# Nanobody substitutions against a Verrucomicrobiales acyl-CoA thioesterase

Target, acyl-CoA thioesterase from Verrucomicrobiales: MSTPAHQIKRRVEFYETDMAGIVHFTNFFRFMEACEHDFLRTLDHELHGVVEGLETGWPRVNATCDYRAPARFGDELTVSLFVEEVRNRSVRYRFDITKGDTLVAEGRLSVAHVAMTEDGIKAVPLPGELKEKLDDLK

Starting nanobody (both chains numbered sequentially): QVQLVESGGGLVRTGGSLRLSCAASGSVIDGNIVKWYRQAPGLQREWIATIWKKGTVVYASSVEGRFTGSRENEETVYLYLNNLEPEDTAVYYCEVVDQEREVSYWGQGTQVTVSS

Co-folded model of the target and the binder:
Amino acid sequence: MSTPAHQIKRRVEFYETDMAGIVHFTNFFRFMEACEHDFLRTLDHELHGVVEGLETGWPRVNATCDYRAPARFGDELTVSLFVEEVRNRSVRYRFDITKGDTLVAEGRLSVAHVAMTEDGIKAVPLPGELKEKLDDLK
Amino acid sequence: QVQLVESGGGLVRTGGSLRLSCAASGSVIDGNIVKWYRQAPGLQREWIATIWKKGTVVYASSVEGRFTGSRENEETVYLYLNNLEPEDTAVYYCEVVDQEREVSYWGQGTQVTVSS
Repeated sequence: MSTPAHQIKRRVEFYETDMAGIVHFTNFFRFMEACEHDFLRTLDHELHGVVEGLETGWPRVNATCDYRAPARFGDELTVSLFVEEVRNRSVRYRFDITKGDTLVAEGRLSVAHVAMTEDGIKAVPLPGELKEKLDDLK
Repeated sequence: QVQLVESGGGLVRTGGSLRLSCAASGSVIDGNIVKWYRQAPGLQREWIATIWKKGTVVYASSVEGRFTGSRENEETVYLYLNNLEPEDTAVYYCEVVDQEREVSYWGQGTQVTVSS
């Protein structure tokens, strides 16, 4: 039995909808990202960092979303984040986006921890404290 | 039969503090996830915090910075409510999630009332 590590609620705005009056499919990724950022804030994790003098970041390496039901202007959505997989240098989050008891969408974001070098972006280990917390949250 | 009991609720003035506890009649707290919820009159039940197996706590944004969850012993989990406001008035529930057995246990709730 899995349980969400974090949840947020948000109401659908008019500018998020398309001509058919439903949420444009691309906005679901913004909803997932907002939940992820709020989750990381509650863990006291800064998205920007420095490792050995190099700036670090969290680029997306994969993002997917399966659409199950429409969401419309004014609907209240719950975005639930699950820590699905934690690796040495990357994390995969799963999201359920619901309207009441209805599953609207299910998505995944995979992110890598990287350092910015002269020769490009290089994968680096997750910060140890964060990795320990994420492993507890699976 | 395992039974969960929330306790520590009561009447408190704005700005006050309370300590809620979640305890079980059996050994279901240790090694399992404990979630806290609240339900105000006329509203849907709201998730507010989760205390994970190794002590990691994740909070809803509505209570972050004011509420603190802790796993202080094998038999009991606490939720410390600080800087309480009238909007925090609700019945507070704990849920114990046994991921391995795929079962959850629920308590009956404890009333928290915050007066102005």

All structures and outcomes described here came from prediction, and none was measured.

## Round 1: G55H

G55H ranked far worse than the starting nanobody, which remained the template, the leading design on which each round was built. G55, in CDR2, had only grazed the target's D136. With histidine there, the complex could not be modelled reliably, so no new contacts could explain the drop.

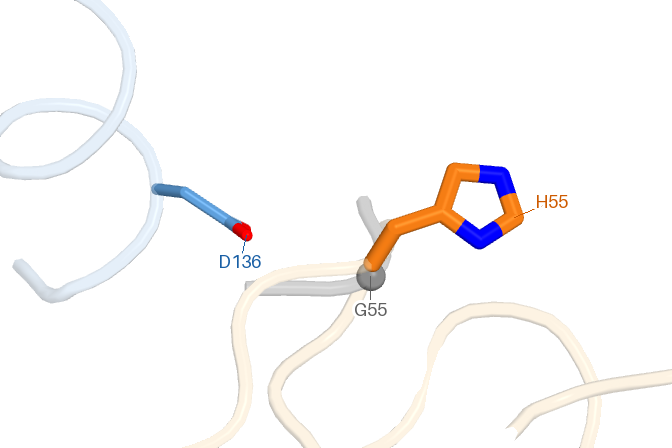
G55H near the target's D136, with the old side chain in gray, the new one in orange and target residues in blue. In every panel, a dashed line is a polar contact in that particular model; the description keeps to bonds found in a majority of the models.

## Round 2: T56R

T56R scored far below the template and was discarded. In CDR2, T56 had rested against the target's helical residues K133, D136 and L137, hydrogen bonding to D136 through both backbone and side chain. The arginine variant had no dependable placement. Although its charge complements aspartate, arginine probably could not reproduce threonine's compact fit.

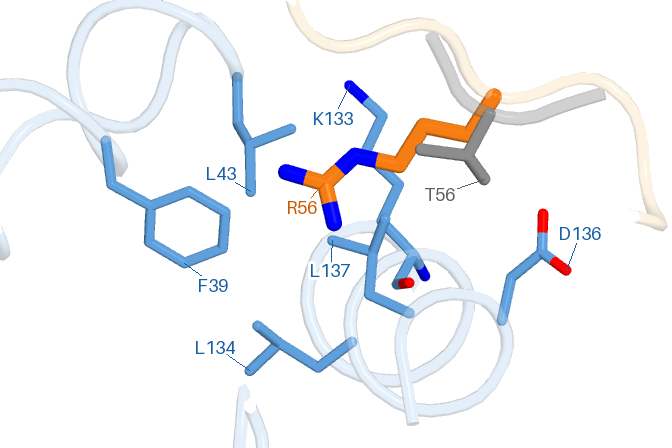
T56R laid onto the template's pose, with the target's F39, L43, K133, L134, D136 and L137.

## Round 3: K54Y + S104N

Together, K54Y + S104N ranked far worse, and neither was kept. K54 in CDR2 had lain against the target's D136 and bonded to it through its backbone, while S104 in CDR3 only brushed the target's M1. The variant's position was uncertain. Losing a positive charge beside an aspartate may have hurt, but the two effects could not be separated.

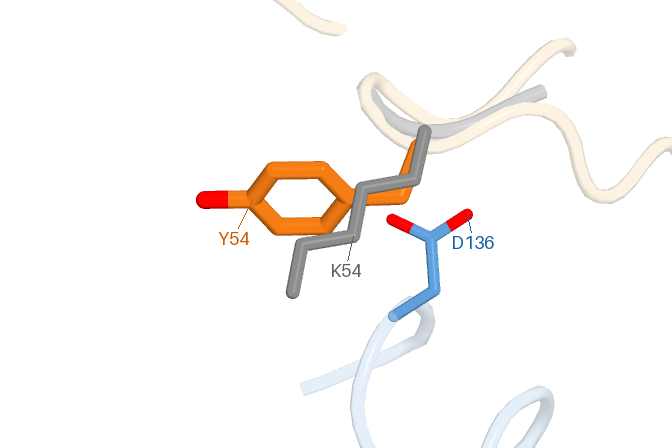
K54Y laid onto the template's pose, beside the target's D136.

## Round 4: T56P

Proline at 56 also scored far below the template, which stayed unchanged. No trustworthy complex emerged. Proline has neither a hydroxyl nor a backbone NH, so it plausibly removed the means by which T56 had held the target's D136.

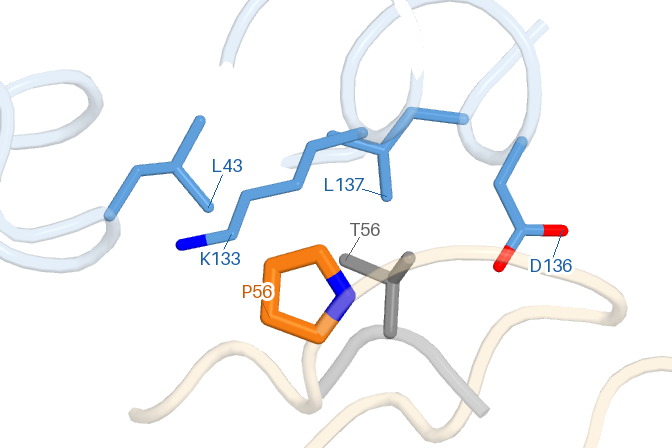
T56P laid onto the template's pose, with the target's L43, K133, D136 and L137.

## Round 5: V58I + Y59R

V58I + Y59R ranked better, and this CDR2 pair entered the template. V58 had touched the target's H6, F39 and L137, whereas I58 kept only L137. Y59 had skimmed the target's H6 and T42, and R59 skimmed T42 alone.

Nearby, the binder's G55 gained a backbone hydrogen bond to the target's D136. However, the binder's K35 lost its bond to the target's T3, and framework residues W47 and E64 lost contact with the target's Q7 and T42, respectively. These mixed changes did not clearly explain the improvement, and neither substitution could be credited alone.

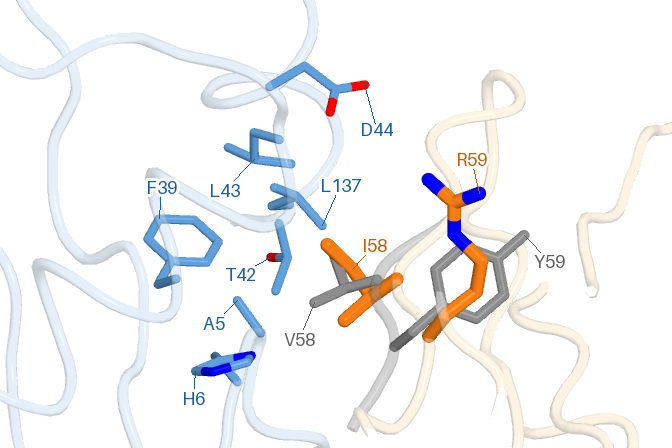
V58I + Y59R with the target's A5, H6, F39, T42, L43, D44 and L137.

## Round 6: T56S + V97I

The pair T56S + V97I fell far below the new template and was dropped. T56 had nestled against the target's K133, D136 and L137, and V97 in CDR3 had touched the target's M1. The variant could not be placed with confidence. Serine keeps threonine's hydroxyl but lacks its methyl, which may have mattered, though the larger residue at 97 could also have been responsible.

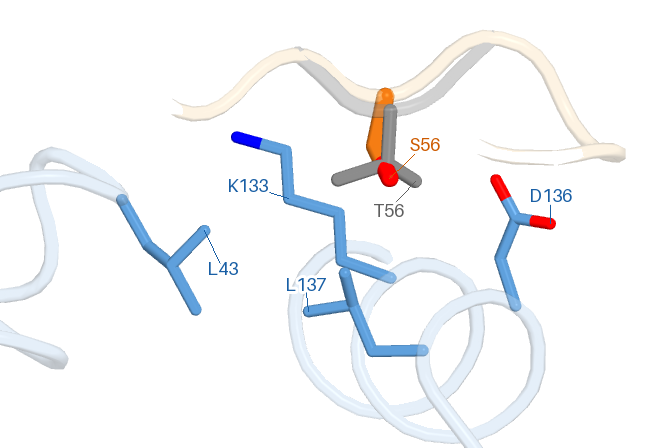
T56S laid onto the template's pose, with the target's L43, K133, D136 and L137.

## Round 7: I58T

I58T ranked about level with the template, so isoleucine stayed. Threonine preserved the contact with the target's L137 and added a hydrogen bond to the backbone of the target's A5. The binder's K35, E64 and Q99 also regained interactions with the target's T3, T42 and M1, respectively. These additions brought no clear benefit.

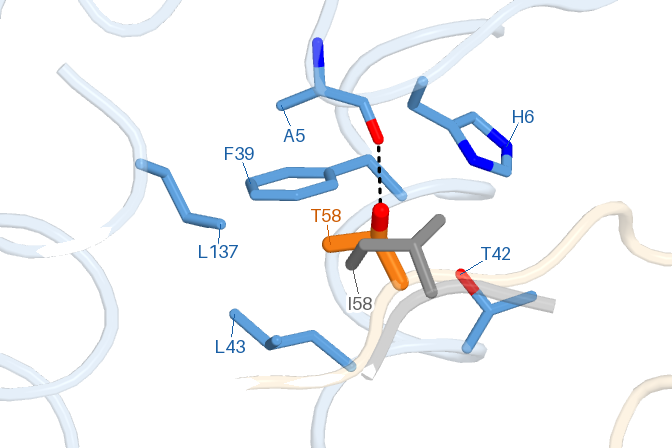
I58T with the target's A5, H6, F39, T42, L43 and L137.

## Round 8: W52G

W52G scored above the template and was carried forward. The CDR2 tryptophan had spread across the target's T3, P4, A5, D136 and L137, while glycine made only glancing contact with the last two. In exchange, CDR1 engaged more closely: I33 reached the target's L137, and K35 lay against the target's T3 and hydrogen bonded to it. Removing the large ring may have let its neighbours settle onto the surface, outweighing the contacts it had made itself.

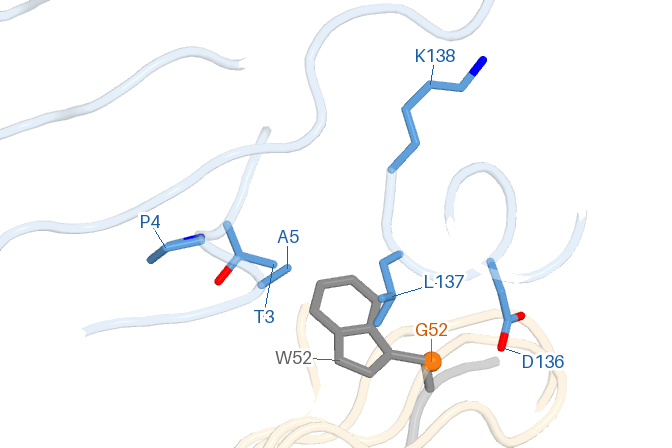
W52G with the target's T3, P4, A5, D136, L137 and K138.

## Round 9: T56K

With T56K the design ranked far worse, and threonine was retained. The model offered no reliable pose to replace the one in which T56 met the target's K133, D136 and L137. As with arginine, a long cation was a poor stand-in, suggesting that this site depended more on shape and hydrogen bond geometry than on opposite charge.

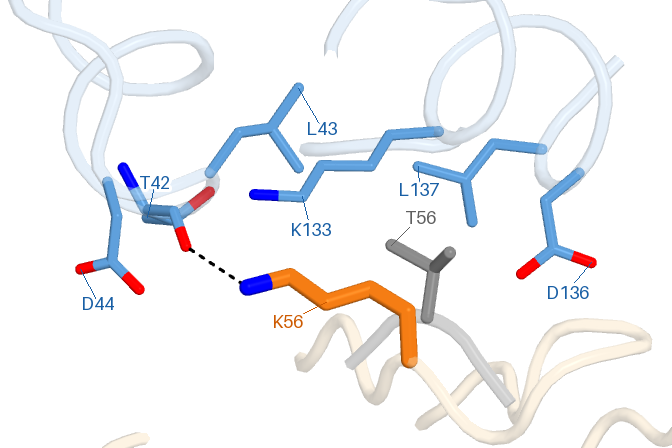
T56K with the target's T42, L43, D44, K133, D136 and L137.

## Round 10: V97G + E102Q

V97G + E102Q, both in CDR3, scored far below the template and went no further. V97 had by now been resting on the target's T3, and E102 on its M1. Both contacts faded to a light touch. The binder's Q99 also lost its hydrogen bonds to M1, and I33 came away from T3, although K35 picked up the target's P4. The hold on the target's N-terminus appeared to loosen, but which substitution caused this was unresolved.

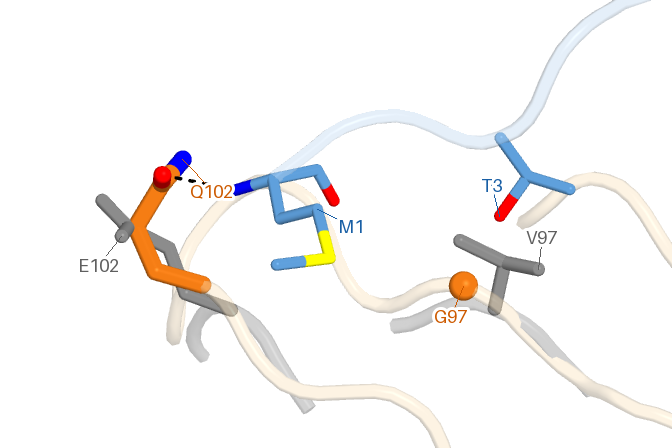
V97G + E102Q with the target's M1 and T3.

## Round 11: K35L

Replacing K35 with leucine ranked far worse, leaving the template as it was. This CDR1 lysine had touched the target's T3 and hydrogen bonded both to it and to the backbone of P4. Leucine touched both residues but, lacking an amine, bonded to neither. The binder's Q99 also lost its bonds and packing with the target's M1. Lysine's polar tip may therefore have held the N-terminal segment where CDR3 could reach it.

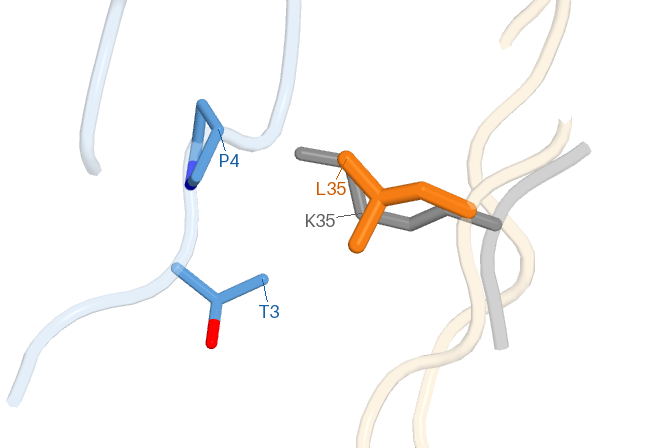
K35L with the target's T3 and P4.

## Round 12: T56L

T56L came in far below the template and was not adopted. Leucine still touched the target's K133 and L137 and kept the backbone bond to D136, but lost threonine's side-chain bond and packing with that aspartate. Elsewhere in CDR2, T50 lost its bond to the target's A5, G55 its bond to D136, and I58 its contact with the target's F39. A larger, purely hydrophobic residue seemed to unsettle the whole loop.

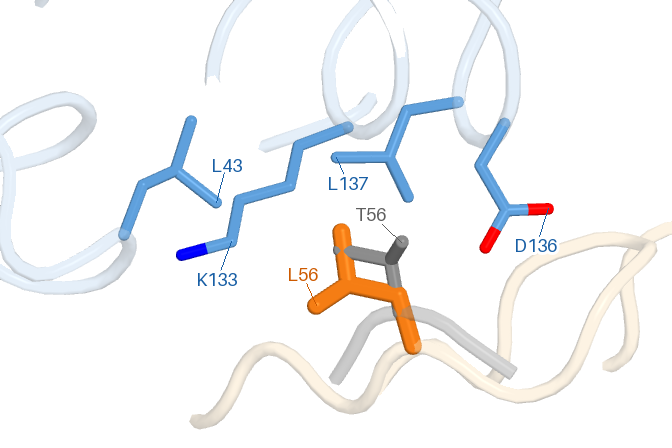
T56L with the target's L43, K133, D136 and L137.

## Round 13: I58T

On the template containing G52, I58T ranked better and was kept. I58 had been touching the target's H6, F39, L43 and L137. Threonine held on to H6, F39 and L43, exchanged L137 for T42, and hydrogen bonded to the backbone of the target's A5. Its methyl and hydroxyl suited a site where hydrophobic side chains lie beside a strand's backbone.

The same substitution had made little difference in round 7, and the two templates differed only by W52G. Its value thus depended on position 52, perhaps because the loop sat differently without tryptophan.

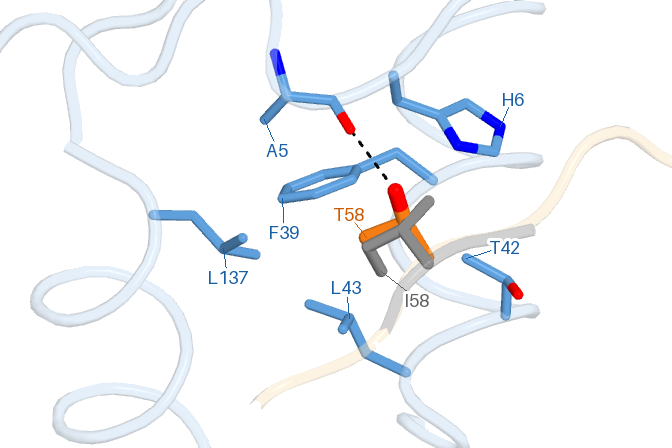
I58T in the G52 template, with the target's A5, H6, F39, T42, L43 and L137.

## Round 14: G52Y

G52Y scored far below the template, so glycine remained. G52 had been only lightly in touch with the target's D136 and L137, and the tyrosine variant gave no convincing complex. The ring may have intruded on the closer fit that followed W52G. Size alone was not a full explanation, since earlier templates had accommodated tryptophan.

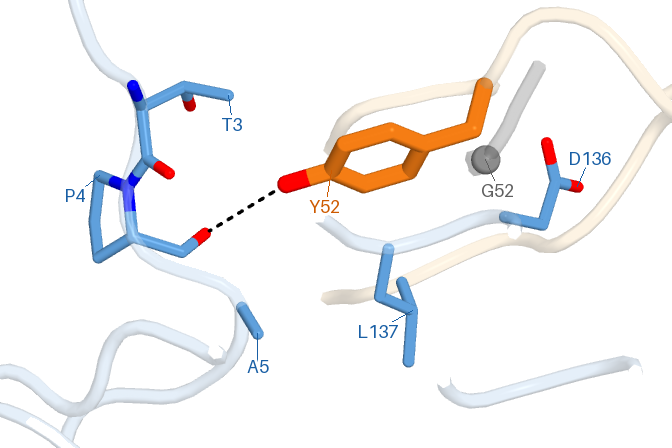
G52Y with the target's T3, P4, A5, D136 and L137.

## Round 15: Q99Y

Tyrosine in place of Q99 ranked far worse and was set aside. The CDR3 glutamine had lain along the target's M1, bonding to its backbone through both main chain and side chain. Tyrosine scarcely reached M1. In CDR2, T50 lost its bond and packing with the target's A5, and T58 left the target's H6. A rigid ring apparently could not replace the flexible amide, and the disturbance extended beyond CDR3.

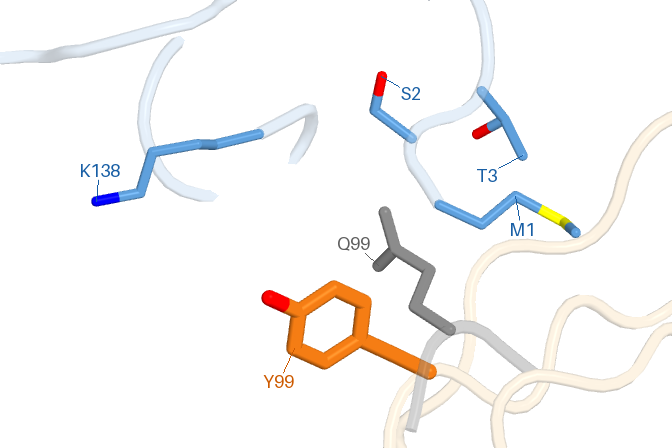
Q99Y with the target's M1, S2, T3 and K138.

## Round 16: G52K

G52K likewise scored far below the template and was not retained. Glycine's faint contact with the target's D136 and L137 gave way to a complex too uncertain to interpret. Together with G52Y, this suggested that the current interface favored leaving the space empty, even over a charge complementary to D136.

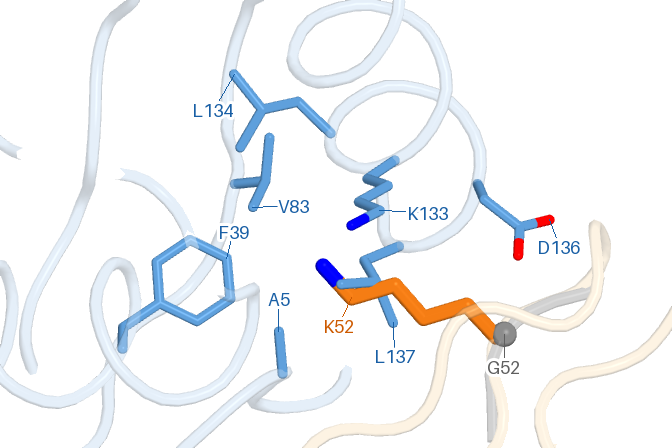
G52K laid onto the template's pose, with the target's A5, F39, V83, K133, L134, D136 and L137.

## Round 17: T50F

T50F ranked worse, though less severely, and the template kept threonine. T50 in CDR2 had touched the target's A5 and bonded to its backbone. Phenylalanine gave up that bond while contacting the target's P4, A5 and L137, and the binder's T58 also reached L137. Meanwhile, the binder's I33 lost T3 and L137, and its K53 lost a backbone-to-backbone bond with the target's D136. The ring seemed to gain contacts at its neighbours' expense.

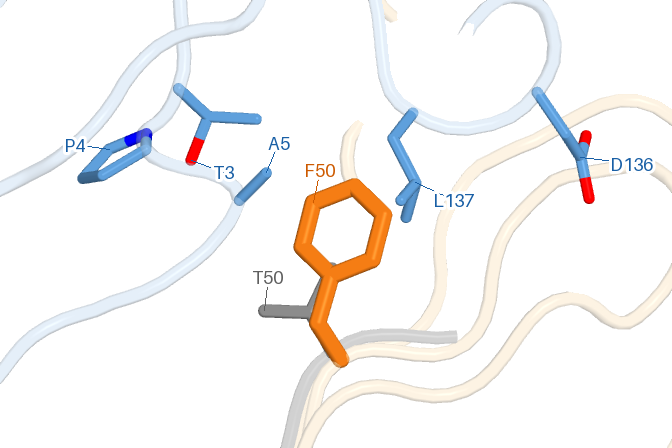
T50F with the target's T3, P4, A5, D136 and L137.

## Round 18: G55K

G55K scored about even with the template and was not carried forward. Lysine preserved glycine's backbone bond to the target's D136, and the binder's K53 gained packing against that residue. A bond made by the main chain can survive a change of side chain, so glycine was not essential here. The contacts did not reveal why histidine had fared so badly in the starting design.

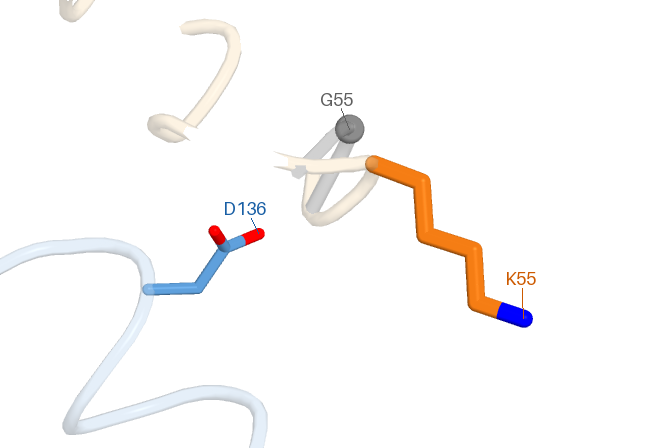
G55K beside the target's D136.

## The final design

The best design came from round 13. It carried W52G, V58T (by way of isoleucine) and Y59R, ranked far better than the start, and had a confidently predicted interface.

Final sequence: QVQLVESGGGLVRTGGSLRLSCAASGSVIDGNIVKWYRQAPGLQREWIATIGKKGTVTRASSVEGRFTGSRENEETVYLYLNNLEPEDTAVYYCEVVDQEREVSYWGQGTQVTVSS

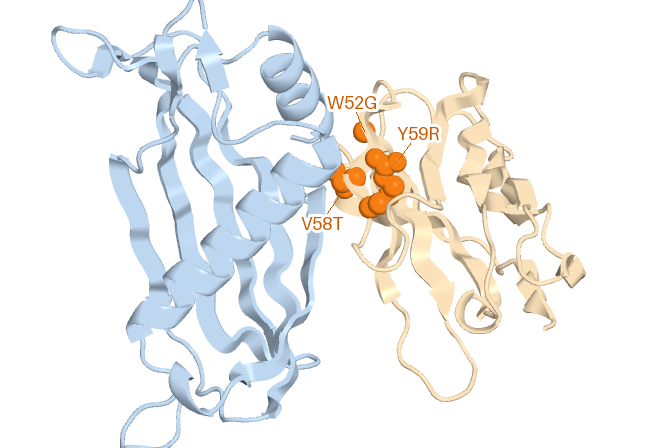
The whole final complex, with the target in pale blue, the binder in pale orange and side chains that differ from the start as orange spheres.

## What this target wants from a binder

The predictions favored a binder that held both ends of the target chain. Near the C-terminus, binder residues 53 to 56 gathered their backbone hydrogen bonds around the target's D136. Position 56 called for threonine, compact and able both to pack and to bond. Arginine, lysine, proline and leucine all ranked far worse there, as did serine when paired with V97I.

At the target's N-terminus, the models favored polar side chains able to bond to backbone: the binder's K35 for P4 (as well as T3), Q99 for M1 and T50 for A5. The binder's V97 and E102 added packing against T3 and M1, and its I33 bridged T3 and L137.

Glycine was preferred at binder position 52. With it in place, threonine was favored at 58, bonding to the target's A5 while touching its H6, F39, T42 and L43. The binder's R59 bonded to the target's T42, and in the framework E64 formed a salt bridge with the target's R41 while W47 covered its H6 and Q7, though none of these was tested alone.

The predictions argued against refilling position 52, replacing T56, or trading the hydrogen bonding side chains at 35, 50 and 99 for hydrophobic or aromatic ones. They favored small residues and well-placed hydrogen bonds over added bulk.